# Designing a helical minibinder against ZapA

A glycine partway along a helix leaves a gap among the side chains at this site on the archaeal cell division protein ZapA. Hydrophobic residues lie to one side of it, with lysines and glutamates close by. The binder is a 66-residue miniprotein that lays two helices across this surface.

Target sequence: MEIQIKMVSAASEVFNYKKKNPIAIHEEIFQHVSDHIKEQRIRDGHIKLAMIAAAGKAFEIANKNPDLSEKEQLKQFVDHIPEILASIEED

Starting binder sequence: MSELERLYDRLFRPIVREARRRIRESGDGSDEVLQDLMRRLGQLNVAFLALVRREEREERRRRRRQ

This is the structural model for those sequences.
Amino acid sequence: MEIQIKMVSAASEVFNYKKKNPIAIHEEIFQHVSDHIKEQRIRDGHIKLAMIAAAGKAFEIANKNPDLSEKEQLKQFVDHIPEILASIEED
Amino acid sequence: MSELERLYDRLFRPIVREARRRIRESGDGSDEVLQDLMRRLGQLNVAFLALVRREEREERRRRRRQ
Repeated sequence: MEIQIKMVSAASEVFNYKKKNPIAIHEEIFQHVSDHIKEQRIRDGHIKLAMIAAAGKAFEIANKNPDLSEKEQLKQFVDHIPEILASIEED
Repeated sequence: MSELERLYDRLFRPIVREARRRIRESGDGSDEVLQDLMRRLGQLNVAFLALVRREEREERRRRRRQ
């Protein structure tokens, strides 16, 4: 399963987009994520859910830590992957 | 700041779980469910950013008094 890889790619797109567009609002962030999902040809609804949840968490990290580099933001995001997956897979 | 992160997570998880439930019932990630998820997470992030900015203003006021 490549779900974690897709989650990281979505988070990376958020961090990169926000660095290039520091005043981006959440609608623009999620539109970019939606475009990314279509470009990756993701058809599985659970993978789409995971990518959107990852993007939401990445946006929270970026808002909290705007001065961190994209690499540092991504490092913090990776620490949260188990918790995000638990939220998606828990009953 | 960890208190704000805990509050965010407490709101984030139910939003994601509800979207999961809807996707499971539809058998496919319908555009309506995913659009609703994006809207709810967006609203949460707007509220969270406002709290972060308020906390930063309070920290600056405390530094001026020191």

The glycine is the target's Gly56. All structures and binding effects described here are computed, and however plausible they look, none has been measured. Each variant carries substitutions in the binder and is compared with the parent sequence, meaning the best design up to that point.

## 1. p.Phe12Asn and p.Phe48Tyr

Binder Phe12, on the first helix, rests against target Ala53, while Phe48, on the second, touches target Glu60. With both replaced, the variant is a poorer predicted binder. No reliable bound arrangement emerges. Trading a hydrophobic ring for a small amide at position 12 is a plausible cause, but the substitutions are not tested separately.

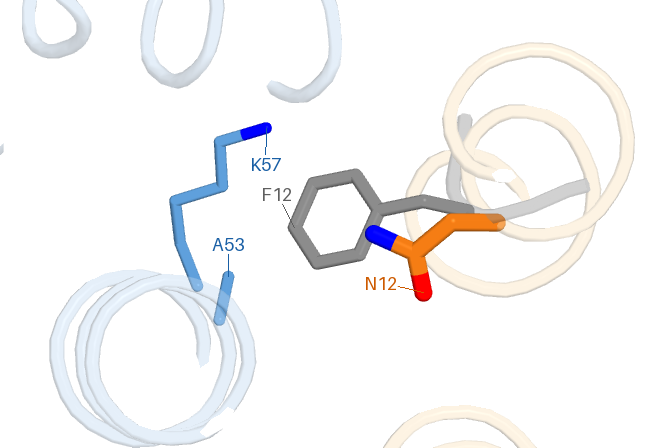
p.Phe12Asn overlaid on the parent's pose, with the old side chain gray, the new one orange, and target Ala53 and Lys57 blue. Each close-up shows one of several predicted models, with close polar atoms joined by dashes; some don't hold up in repeat predictions, and the text doesn't count them.

## 2. p.Val52Arg

Val52, on the binder's second helix, only grazes target Asn63. With arginine here, the modelled interaction gets stronger. Arg52 forms a salt bridge with target Glu60 and lies against Lys64, although binder Phe48 loses touch with Glu60. The longer side chain probably reaches polar surface that valine cannot. This variant becomes the parent sequence.

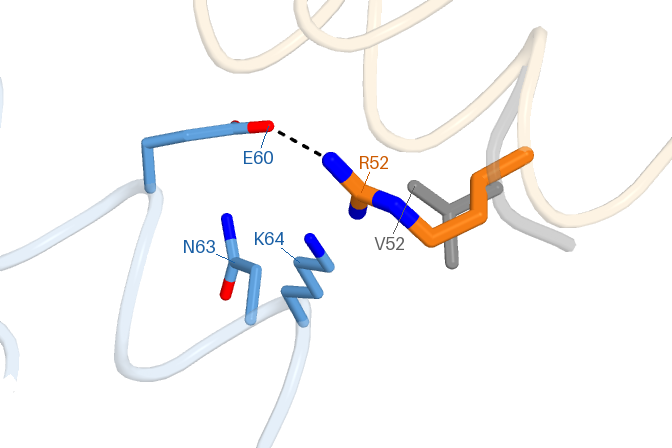
p.Val52Arg beside target Glu60, Asn63 and Lys64.

## 3. p.Arg13Asp and p.Met38Ala

Binder Arg13 pairs with target Glu83, and binder Met38 covers target Phe30 and Ile52. The modelled interaction gets weaker when both change. Asp13 hydrogen-bonds to target Ser87, Ala38 reaches only Phe30, and binder Arg52 loses its salt bridge. Either the reversed charge near Glu83 or the reduced hydrophobic cover could be responsible.

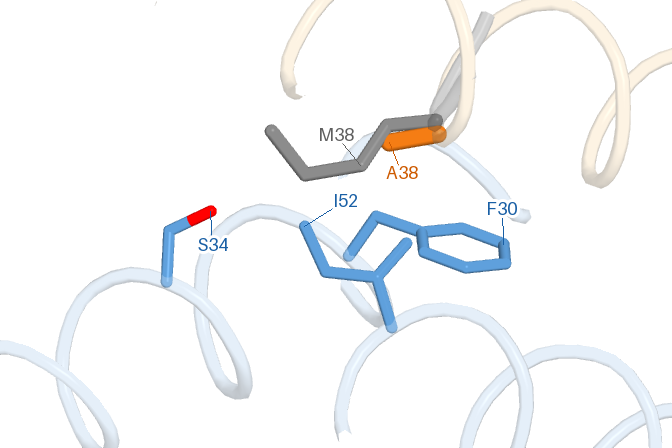
p.Met38Ala with target Phe30, Ser34 and Ile52.

## 4. p.Tyr8Phe and p.Arg20Gly

On the binder's first helix, Tyr8 leans on target Glu60. Binder Arg20 touches target Leu49, Ile88 and Glu90, hydrogen-bonding to the backbone at Ile88 and Glu90. This variant is expected to be a much stronger binder, and both substitutions join Arg52 in the parent sequence.

Phe8 keeps the Glu60 contact, while Gly20 hardly meets the target. Binder Arg24 now bonds to the Ile88 backbone, and Arg52 loses its salt bridge to Glu60. Removing a bulky arginine may let the helix settle differently against the target's C-terminal end, and dropping the tyrosine hydroxyl may make the ring easier to bury. Neither substitution can be credited alone.

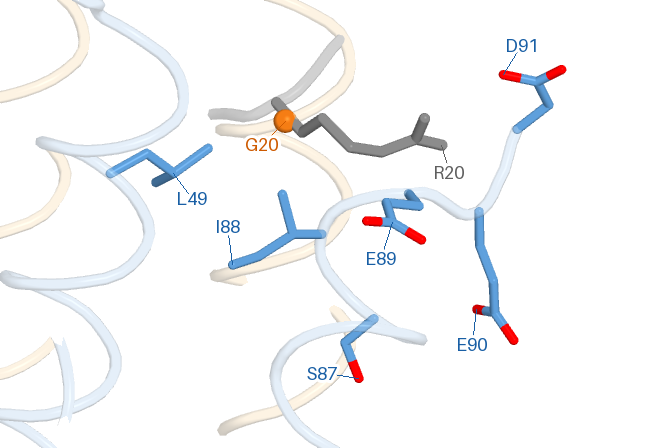
p.Arg20Gly with target Leu49 and the stretch from Ser87 to Asp91.

## 5. p.Arg13His

Binder Arg13 lies along target Glu83 and forms a salt bridge with it. Histidine leaves predicted binding about the same, so the parent sequence stays. His13 touches target Glu83 and Ile84 and hydrogen-bonds to Ser87, which may make up for the missing charge pair.

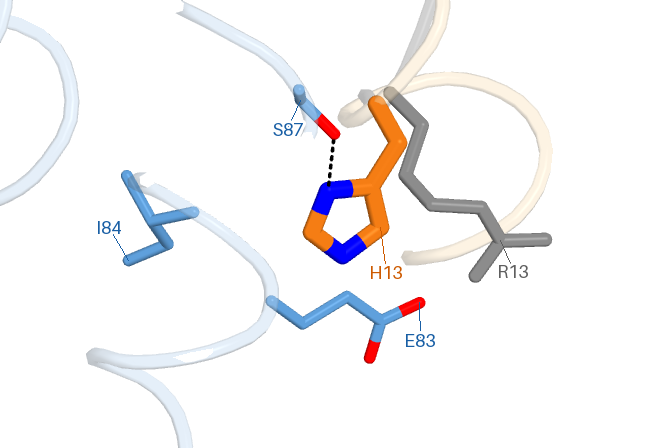
p.Arg13His near target Glu83, Ile84 and Ser87.

## 6. p.Arg13Tyr and p.Met38Ile

These substitutions replace the arginine paired with target Glu83 and the methionine over target Phe30 and Ile52. The modelled interaction is essentially unchanged, and neither is kept. Tyr13 hydrogen-bonds to target His80 and contacts Glu83 and Ile84, while Ile38 retains methionine's partners. Both positions seem to accept alternatives that preserve contact, though opposing effects could be cancelling.

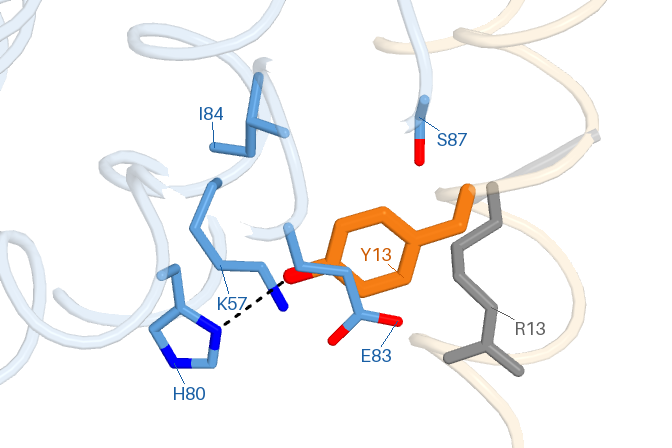
p.Arg13Tyr among target Lys57, His80, Glu83, Ile84 and Ser87.

## 7. p.Leu34Asn and p.Leu49Ile

Early in the binder's second helix, Leu34 nestles against target Lys48, Leu49 and Ile52. Further along, the binder's own Leu49 meets target Asn63. The result is a far poorer predicted binder, with no dependable placement on the target. A polar amide probably suits the greasy patch around Ile52 badly, although the β-branched isoleucine may also contribute.

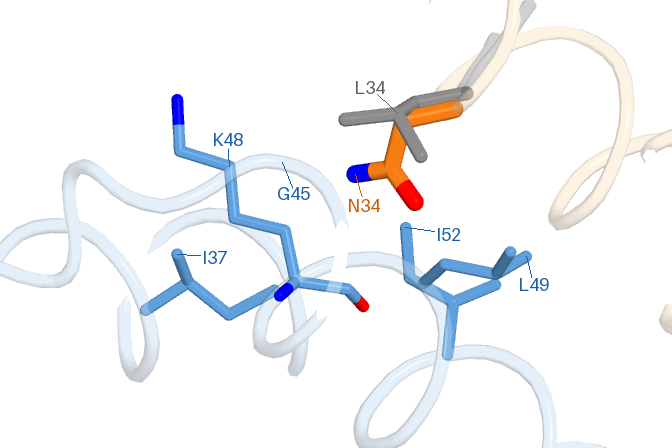
p.Leu34Asn superimposed on the parent's pose, with target Ile37, Gly45, Lys48, Leu49 and Ile52.

## 8. p.Leu41Phe

Binder Leu41 sits at the centre of the interface, against target Ile52 and Gly56. With phenylalanine, the modelled interaction gets much weaker. The bound arrangement is too uncertain to give new contacts. Since both side chains are hydrophobic, shape is the likely problem: a rigid ring may not fit so close to the target helix.

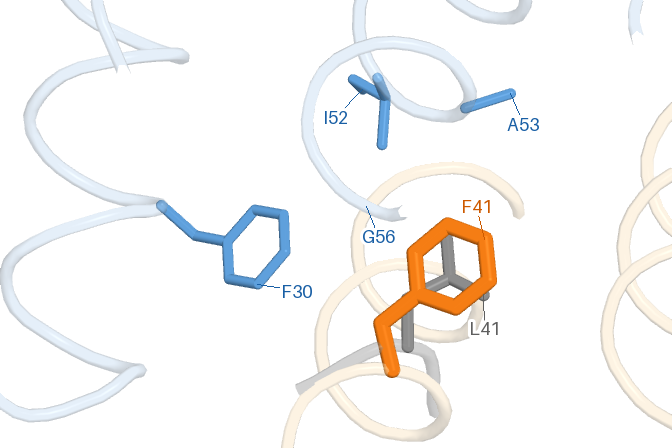
p.Leu41Phe with target Phe30, Ile52, Ala53 and Gly56.

## 9. p.Glu5Leu and p.Val46Ala

Binder Glu5 forms a salt bridge with target Lys64, and binder Val46 touches target His26. Changing both is expected to give a much weaker binder. Leu5 still meets Lys64 but cannot pair with its charge, and Ala46 scarcely reaches His26. Binder Leu41 and Asn45 also lose contact with target Gly56. New hydrogen bonds to target His26 and Asn63 suggest a shifted fit, which either substitution might cause.

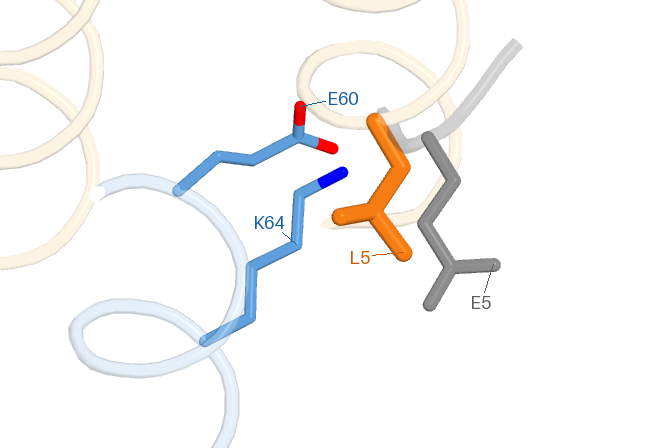
p.Glu5Leu next to target Glu60 and Lys64.

## 10. p.Leu34Ser

Here binder Leu34, the partner of target Lys48, Leu49 and Ile52, changes alone. The variant is a much poorer predicted binder and cannot be placed with any certainty. Serine is small and polar, so it presumably leaves the hydrophobic patch uncovered. The same explanation fits the asparagine in variant 7.

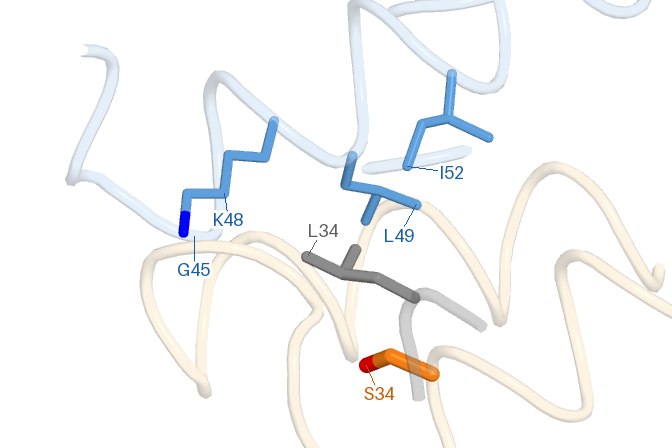
p.Leu34Ser overlaid on the parent's pose, with target Gly45, Lys48, Leu49 and Ile52.

## 11. p.Phe12Trp

In the parent sequence, Phe12 fits among target Ala53, Lys57 and Ile84. Tryptophan makes the modelled interaction much weaker. Its ring keeps Lys57 and Ile84 and reaches target Glu83 and Ser87, but leaves Ala53, while binder Leu41 loses target Gly56. The larger ring probably disturbs the central fit more than its added contacts can repay.

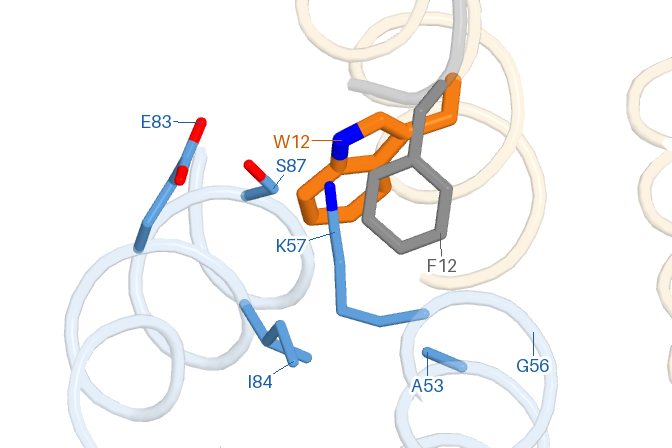
p.Phe12Trp among target Ala53, Gly56, Lys57, Glu83, Ile84 and Ser87.

## 12. p.Glu5Gln

Binder Glu5 both lies against target Lys64 and pairs with its charge. The glutamine variant is expected to bind about as well as the parent sequence, and is not carried forward. Gln5 keeps the contact without the salt bridge. That charge pair therefore looks dispensable, and its loss alone is unlikely to explain variant 9.

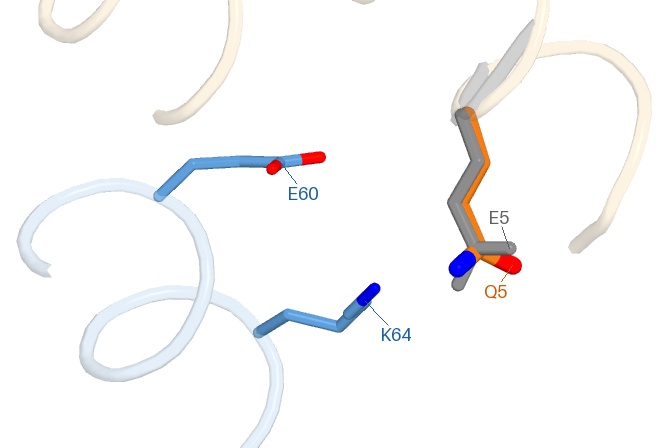
p.Glu5Gln with target Glu60 and Lys64.

## 13. p.Asn45Thr

Binder Asn45 hydrogen-bonds to the target backbone at Gly56 and Glu60, and rests against Phe59 and Glu60. Threonine yields a far poorer predicted binder. Thr45 keeps only the Phe59 contact, and binder Leu41 and Val46 part from target Gly56 and His26, respectively. Although polar, threonine apparently lacks the reach and geometry that let the amide bond to the exposed backbone.

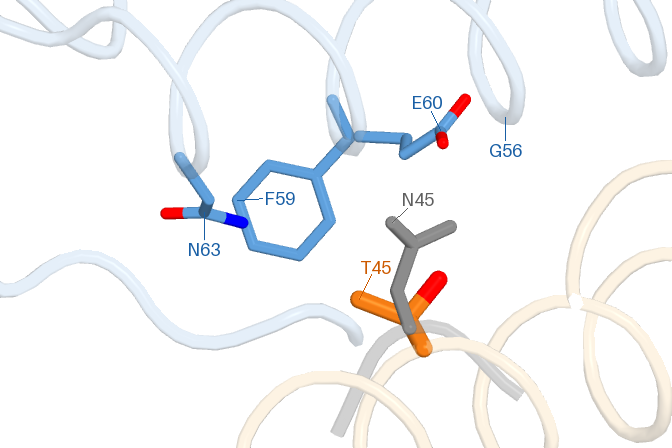
p.Asn45Thr facing target Gly56, Phe59, Glu60 and Asn63.

## 14. p.Phe8Trp

The ring of binder Phe8 lies against target Glu60. When it is enlarged to tryptophan, the modelled interaction gets much weaker. Trp8 touches target Gly56 and Lys57 as well as Glu60, and binder Asp9 is no longer near Glu60's like charge. These contacts look favorable and do not explain the result.

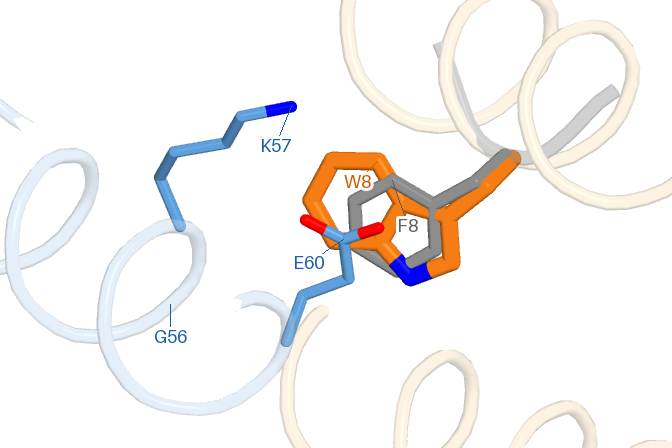
p.Phe8Trp beside target Gly56, Lys57 and Glu60.

## 15. p.Phe12Ile and p.Met38Ile

Binder Phe12 contacts target Ala53, Lys57 and Ile84, and binder Met38 contacts target Phe30 and Ile52. With isoleucine at both positions, the variant is expected to be a far weaker binder. It finds no convincing position on the target. Because Ile38 is tolerated in variant 6, suspicion falls on position 12, where a short, branched side chain may not fill the ring's space.

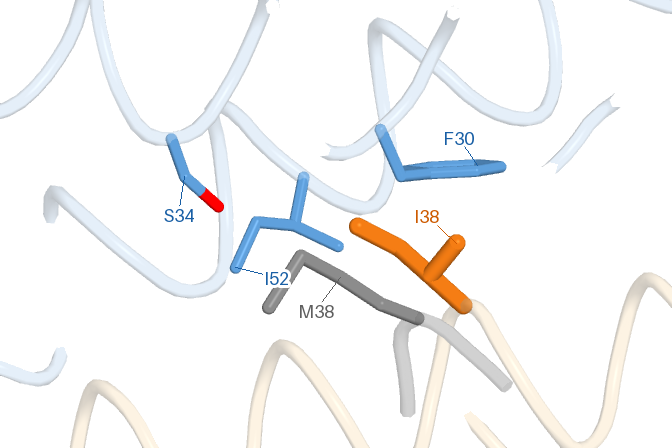
p.Met38Ile superimposed on the parent's pose, with target Phe30, Ser34 and Ile52.

## 16. p.Phe8Met and p.Arg13Val

Binder Phe8 meets target Glu60, while binder Arg13 pairs with target Glu83. Replacing both gives a much poorer predicted binder. Met8 and Val13 touch the same partners, but valine cannot form a salt bridge. Binder Asn45 also swaps its hydrogen bond to target Gly56 for one to Asn63. The loss of the flat ring, or valine's low helix propensity, might unsettle the fit.

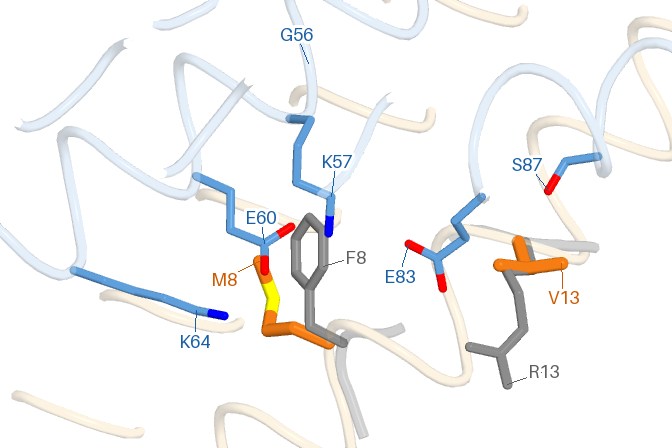
p.Arg13Val and p.Phe8Met with target Gly56, Lys57, Glu60, Lys64, Glu83 and Ser87.

## 17. p.Phe8Tyr and p.Arg52Val

Binder Phe8, against target Glu60, and binder Arg52, against target Lys64, return to their starting identities. The modelled interaction gets weaker. Tyr8 hydrogen-bonds to the backbone of target Gly56, while binder Leu41 and Asn45 lose their contacts there, and Val52 only brushes target Asn63 and Lys64. The hydroxyl may compete for Gly56, or valine's shorter reach may account for the decline.

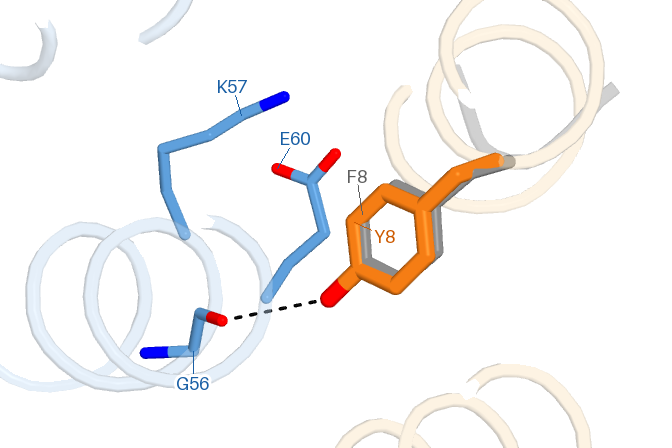
p.Phe8Tyr near target Gly56, Lys57 and Glu60.

## The final design and what the predictions favor

The best design overall is variant 4, which carries p.Tyr8Phe, p.Arg20Gly and p.Val52Arg. It is a far better predicted binder than the starting design, and its interface is modelled with confidence.

Final binder sequence: MSELERLFDRLFRPIVREAGRRIRESGDGSDEVLQDLMRRLGQLNVAFLALRRREEREERRRRRRQ

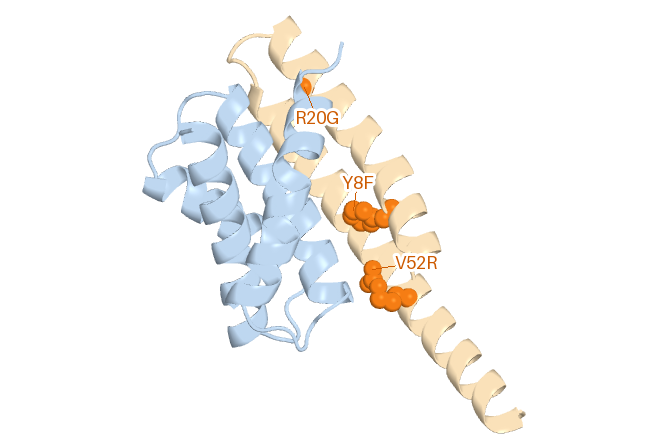
The whole final complex, with the target pale blue, the binder pale orange and the side chains that differ from the start as orange spheres.

The predictions favor a closely fitted hydrophobic core along the target helix bearing Gly56. On the binder, that means leucine at 34 over target Leu49 and Ile52, leucine at 41 against Ile52 and Gly56, and phenylalanine at 12 among Ala53, Lys57 and Ile84. Beside this core, they favor phenylalanine at binder position 8 and an asparagine at 45 that reaches the target backbone. Binder position 38 appears to accept methionine or isoleucine.

The edges allow more variety. Arginine is preferred to valine at binder position 52, while glutamine serves as well as glutamate at 5, and histidine as well as arginine at 13. Glycine at 20 is favored in combination with Phe8, with binder Arg24 engaging the target's acidic tail.

The changes to avoid are polar residues at binder position 34, larger rings at 8 and 12, phenylalanine at 41 and threonine at 45. Extra bulk can add contacts here while lowering predicted affinity, so matching the shape of the site appears to matter more than touching more of it.